# Editing a nanobody against a peptide beta-hydroxylase

The target is the aKG-HExxH-type peptide beta-hydroxylase of Escherichia coli, possibly one domain of it.

Target sequence: MWITIAPFVTTDNVFSPWKGEGRNERGLLHAVYVFSNIKNFWLKVHAQSNHINDFAVKRINEIQKELSTAGHILKSDALTPEGRMLACLCLL

Starting nanobody, numbered sequentially: QVQLVETGGGLVQAGGSLRLSCVASGGIFYPEVMGWFRQAPGKERDFVAGILTGSGDAYYQDSVKGRFTISRDNAKNTVYLQMNSLKPEDTAVYYCKALIRSYSSPYYTDNVWGRGTLVTVSS

Here is the predicted structure of the unmutated complex.
Amino acid sequence: MWITIAPFVTTDNVFSPWKGEGRNERGLLHAVYVFSNIKNFWLKVHAQSNHINDFAVKRINEIQKELSTAGHILKSDALTPEGRMLACLCLL
Amino acid sequence: QVQLVETGGGLVQAGGSLRLSCVASGGIFYPEVMGWFRQAPGKERDFVAGILTGSGDAYYQDSVKGRFTISRDNAKNTVYLQMNSLKPEDTAVYYCKALIRSYSSPYYTDNVWGRGTLVTVSS
């Protein structure tokens, strides 16, 4: 699902729980997408275990907490409708 | 606290139809996104369909496109999943999920799950 990351007007000083992609809304949306997929990877690893996988559980919980703090991206005027849908699905 | 209650599950023969409902209650927030997930025995809980409550735009997993339709009644805080042309592989517990804005912070969103409703599709 390669619907392009939505183009948007960026601002400095956007809060992000992840350091790296700069502090703009494009970078935040990209990080939301990336970390949602990393969470899904660890969910699959955990589901295939016969035992509790402590590392997978720790990573899932950390990422979910981070995603929870990135919800403000949904209020951004910089997102296109496609970008807003992507963000919603990744945060859901 | 927002609560989600699913109804409409049951036993149906292959080729049949069911309509699931999910009512959001708890008063103060409107969900921004609502959706359906399902979990078959021994499998992960998988995304089925989602809807943006403001625009009504809907999104579907490929395996259900053309057979399932998600819709919303804003006045009732309810989403529906119309499931047509059901197959035995659609057998699962179906869960409603909502993404809501936290009361305590404008930047914090929470995910709320329903309790699930069982759908069994027999051959």

All structures here are computed, so every binding effect is a prediction rather than a measurement.

## Step 1

The starting nanobody has no reliable pose, so its contacts are unknown. What happens with A58→T in CDR2 and T109→Y in CDR3?

Result: The pair is predicted to be neutral. No dependable pose emerges, and the start remains the current lead.

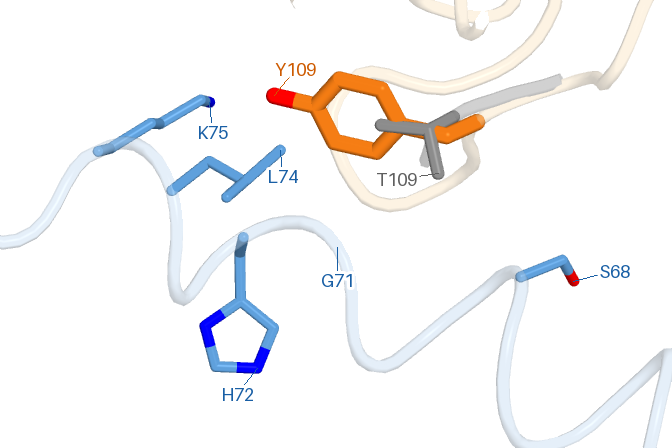
T109→Y with target S68, G71, H72, L74 and K75; old side chains are gray, new ones orange and target residues blue. Throughout, dashed lines are the polar contacts of just the one model drawn; the text follows the consensus of the predictions, so the two can differ.

## Step 2

Still without contacts to consult, what should we expect from D57→T and A58→T in CDR2, with S105→Y in CDR3?

Result: Predicted binding is much stronger, and this becomes the current lead. A pose appears, with T57 against target M85. T58 and Y105 make no lasting contact, but could act indirectly, so no single edit earns the credit.

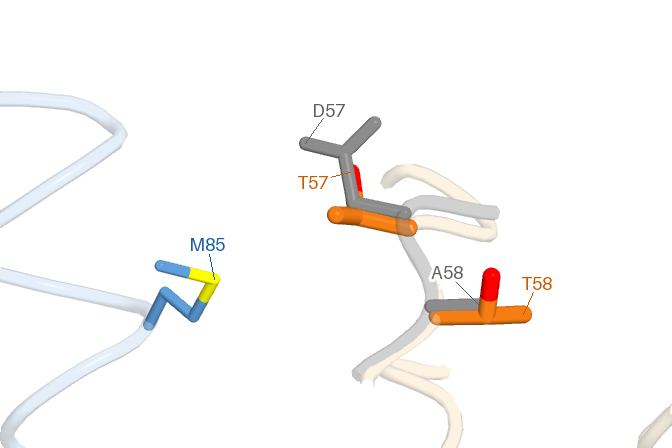
D57→T and A58→T with target M85.

## Step 3

Binder L52 rests on target M85 and C88, while Y108 grazes target S68 and T69. T109 hydrogen-bonds through its backbone to target S68 and touches G71. How do L52→E, Y108→R and T109→Y fare?

Result: The trio is predicted to be beneficial and is carried forward. E52 forms a salt bridge with target R84 and still touches C88. R108 meets target T69, and Y109 lies against target S68 and G71, keeping the bond between backbones.

Binder E32 trades contact with target L74 for a salt bridge to K75, while Y59 and L99 lose target L89 and L92, respectively. The new charge pairs plausibly outweigh the lost packing.

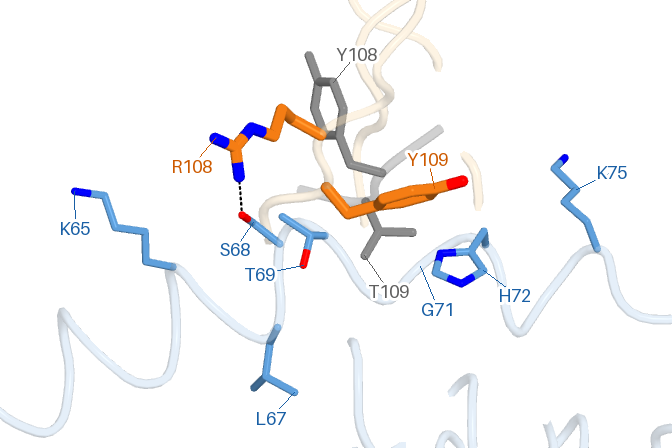
T109→Y and Y108→R with target residues including S68, T69 and G71.

## Step 4

In CDR3, L99 touches target L91, and Y109 holds target S68 and G71. What follows from L99→W and Y109→D?

Result: The variant comes out far behind in the prediction. The pose shifts: W99 reaches target S68, L91 and L92, but D109 disengages. Despite added packing at target R84, M85 and L89, the K75 salt bridge, T69 contact and L91 hydrogen bond disappear, which may explain the cost.

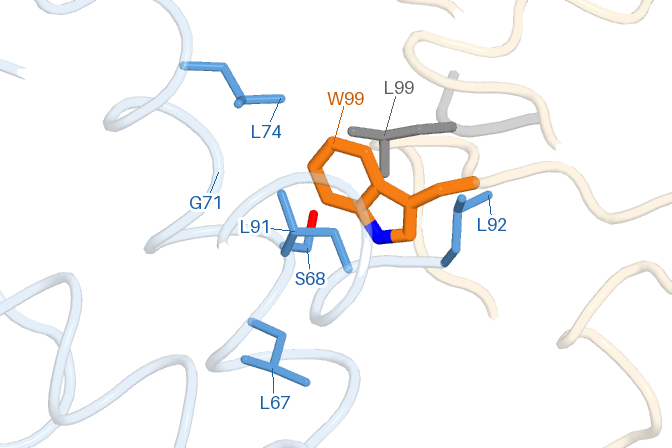
L99→W with target L67, S68, G71, L74, L91 and L92.

## Step 5

Binder L99 sits against target L91. In the same loop, N111 hydrogen-bonds to that residue's backbone and touches target L92. What about L99→F with N111→S?

Result: The pair is predicted to be strongly deleterious. F99 touches target G71, L74 and L91, and S111 keeps the hydrogen bond but not the L92 contact. R108 leaves target T69. Perhaps the ring displaces the loop, though either edit could be responsible.

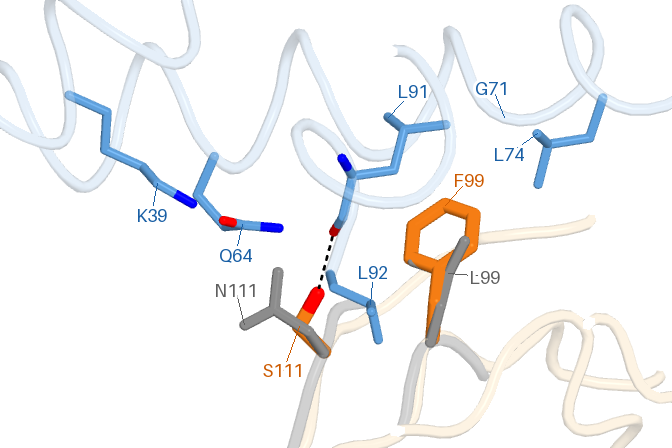
L99→F and N111→S with target residues including G71, L74, L91 and L92.

## Step 6

In CDR2, Y59 leans on target M85. In CDR3, L99 meets target L91 and Y107 brushes target S68. Where do Y59→L, L99→Q and Y107→F take us?

Result: Predicted binding is much weaker, with no reliable pose. A polar glutamine may suit the target's leucine poorly, but that edit is not isolated.

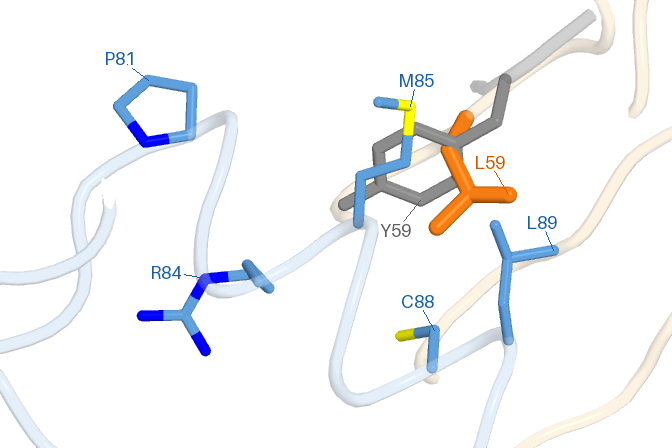
Y59→L with target P81, R84, M85, C88 and L89.

## Step 7

Binder R108 touches target T69, and Y109 covers target S68 and G71. R108→K keeps the charge, while Y109→T restores the original residue. What is their joint effect?

Result: They are predicted to impair binding severely, and the pose becomes uncertain. T109 was compatible with a pose in step 2, so any need for tyrosine probably depends on its neighbors.

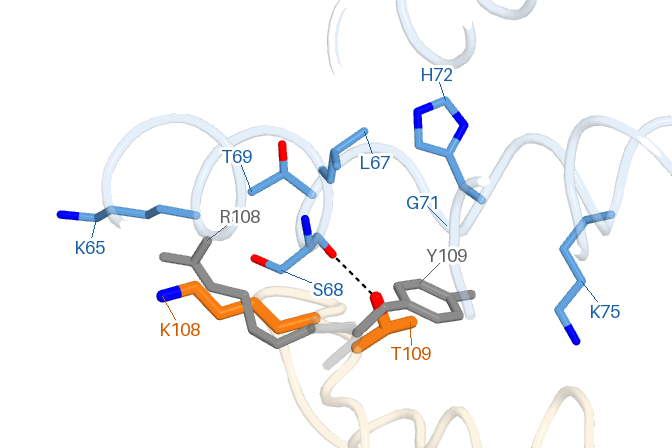
Y109→T and R108→K with target residues including S68, T69 and G71.

## Step 8

E32 in CDR1 pairs with target K75, while Y59 and L99 touch target M85 and L91, respectively. What do E32→F, Y59→L and L99→E do?

Result: They are predicted to be highly damaging, leaving no trustworthy pose. Removing a salt bridge and placing a charge against leucine are both plausible causes.

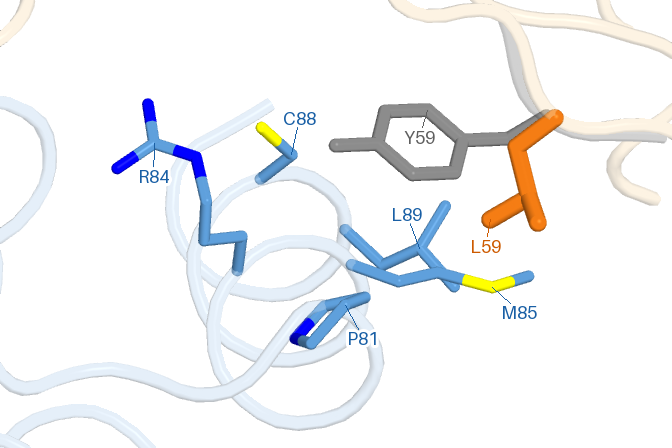
Y59→L, overlaid on the earlier pose, with target P81, R84, M85, C88 and L89.

## Step 9

Binder Y59 contacts target M85, and N111 engages the target's L91 backbone and L92. How does Y59→I with N111→D compare?

Result: It comes out far behind in the prediction and cannot be placed reliably. Aspartate lacks asparagine's side-chain hydrogen-bond donor, and isoleucine lacks a flat ring; either could matter.

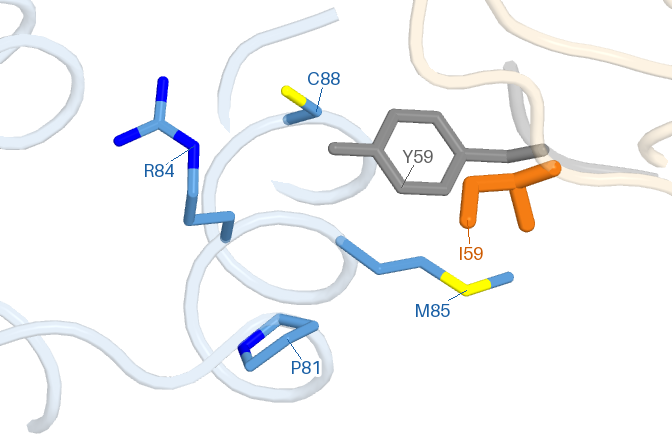
Y59→I, overlaid on the earlier pose, with target P81, R84, M85 and C88.

## Step 10

Y59→F removes a hydroxyl from the ring on target M85. S102→T adds a methyl at a CDR3 position without persistent target contact. Which way does this go?

Result: The pair is predicted to improve binding and joins the current lead. F59 touches target C88 as well as M85, and E52 adds packing against target R84. T102 still makes no lasting contact, so a better fit of the nonpolar ring is the likelier, though unproven, explanation.

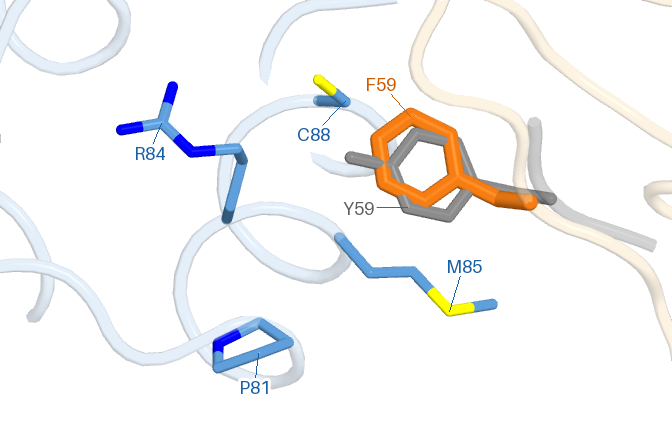
Y59→F with target P81, R84, M85 and C88.

## Step 11

Binder F59 now spans target M85 and C88, L99 meets target L91, and Y109 lies along target S68 and G71. What comes of F59→Y, L99→W and Y109→F?

Result: Predicted binding is far weaker, without a dependable pose. As in steps 4 and 5, bulk at position 99 is a suspect, but the hydroxyl changes may contribute.

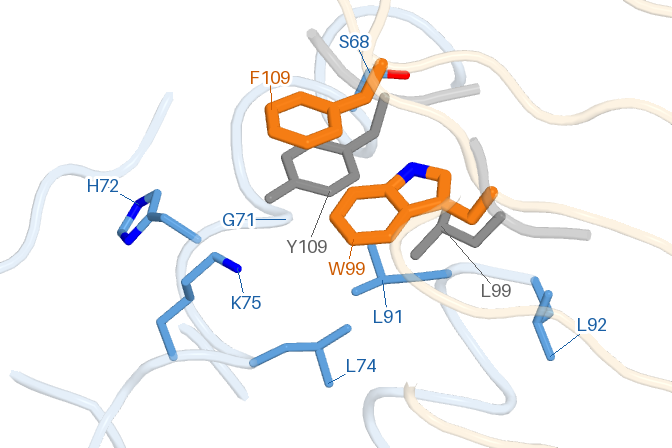
Y109→F and L99→W with target residues including S68, G71, L91 and L92.

## Step 12

In CDR3, K97 touches target L92 and hydrogen-bonds to its backbone. R101 sits near the like-charged target K75, on which Y107 now rests. What would you expect from K97→G, R101→E and Y107→F?

Result: The set is predicted to be deleterious. The nanobody adopts a different pose, where G97 has no stable contact and E101 only skims target H30 and Y33. F107 meets target M1, I5, Y33 and L86, with a backbone hydrogen bond to Y33. The reversed charge forms no bridge to K75, and losing the hold on L92 may encourage the move.

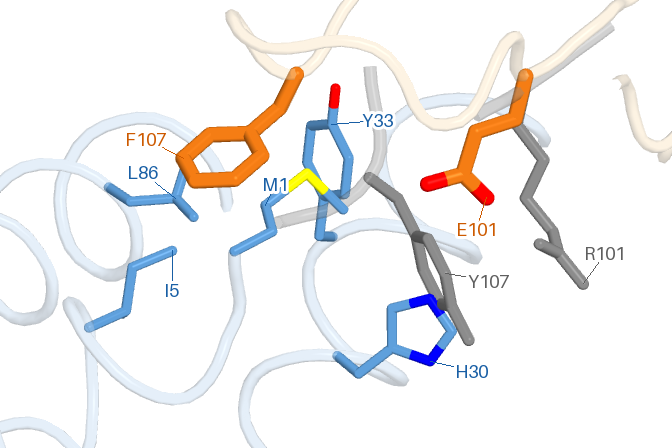
Y107→F and R101→E, with the old binder overlaid on the new pose, and target M1, I5, H30, Y33 and L86.

## Step 13

V33 in CDR1 touches target C88 and L92. E52 pairs with target R84 and touches C88, while R101 neighbors target K75. How do V33→L, E52→S and R101→H perform?

Result: They are predicted to impair binding greatly, and no clear pose remains. Serine cannot keep the salt bridge, and leucine may crowd the space valine occupied.

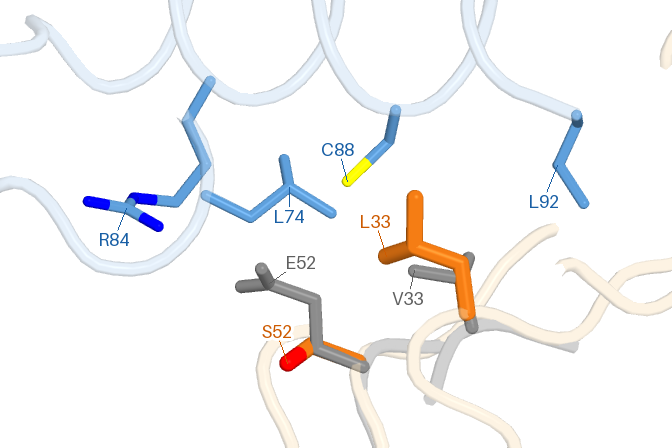
V33→L and E52→S, overlaid on the earlier pose, with target L74, R84, C88 and L92.

## Step 14

Binder L99 and R108 contact target L91 and T69, respectively. What happens with L99→M and R108→T?

Result: The variant falls far behind in the prediction. M99 still meets target L91, but T108 merely grazes target S68, and Y107 loses target K75. The shorter side chain at 108 may loosen this stretch of CDR3, though methionine could share the blame.

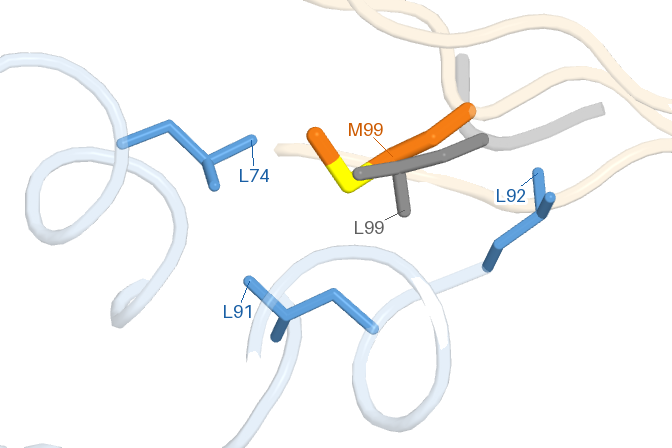
L99→M with target L74, L91 and L92.

## Step 15

Binder F59 rests on target M85 and C88, and Y109 on target S68 and G71. What if both revert, through F59→Y and Y109→T?

Result: The reversions are predicted to be very damaging, with no credible pose. This suggests that at least one of these residues contributed to the earlier gains.

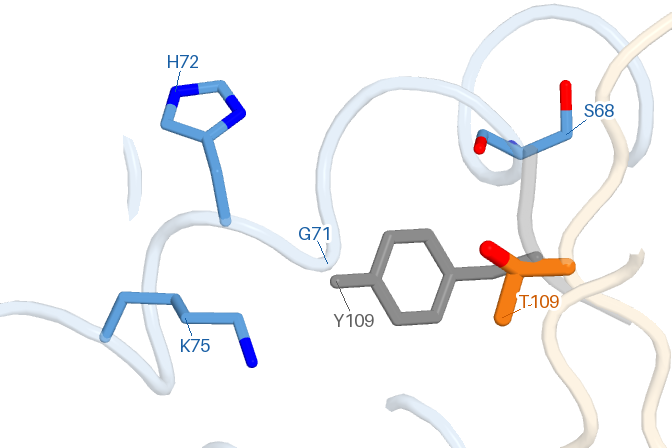
Y109→T, overlaid on the earlier pose, with target S68, G71, H72 and K75.

## Step 16

Binder E52 bridges to target R84, F59 covers target M85 and C88, and Y109 adjoins target S68 and G71. What do E52→W, F59→Q and Y109→F bring?

Result: Predicted binding is much weaker, and the pose is unresolved. Losing the charge at 52 while making 59 polar probably mismatches this target helix. The role of Y109→F cannot be separated.

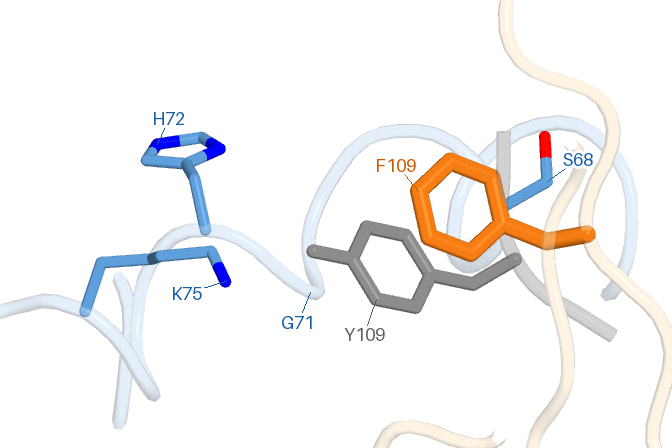
Y109→F, overlaid on the earlier pose, with target S68, G71, H72 and K75.

## What this target wants

The best design comes from step 10 and is far ahead of the start in the prediction, with a confidently modeled interface. It carries L52→E, D57→T, A58→T, Y59→F, S102→T, S105→Y, Y108→R and T109→Y.

Final sequence: QVQLVETGGGLVQAGGSLRLSCVASGGIFYPEVMGWFRQAPGKERDFVAGIETGSGTTFYQDSVKGRFTISRDNAKNTVYLQMNSLKPEDTAVYYCKALIRTYSYPYRYDNVWGRGTLVTVSS

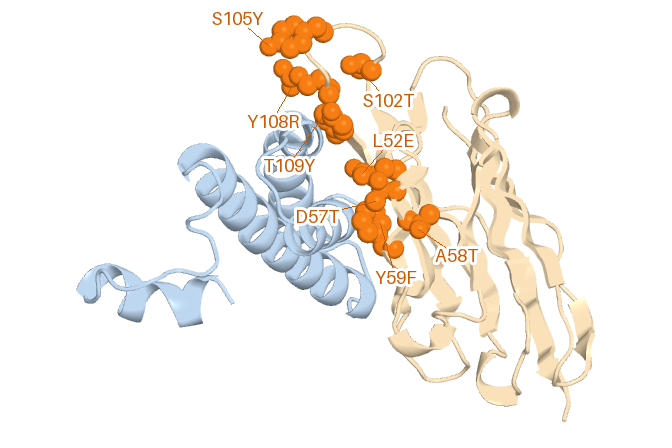
The final complex, with target pale blue, binder pale orange and side chains that differ from the start as orange spheres.

The predictions favor a hydrophobic center. Binder F59 covers target M85 and C88, V33 meets C88 and L92, and L99 meets L91. Framework F37 and F47 rest on target L92 and L89, respectively.

Around this center, they favor acidic E32 and E52 opposite target K75 and R84, and hydrogen-bond donors K97 and N111 at the backbones of target L92 and L91. In CDR3, long R108 lies against target T69, aromatic Y109 against S68 and G71, and Y107 against K75.

The predictions disfavor designs that remove those acids or donors, replace R108 or Y109, give up the ring at 59, or swap L99 for aromatic, polar or more flexible residues. Because the edits came in groups, these preferences are firmer for the combinations than for any single position.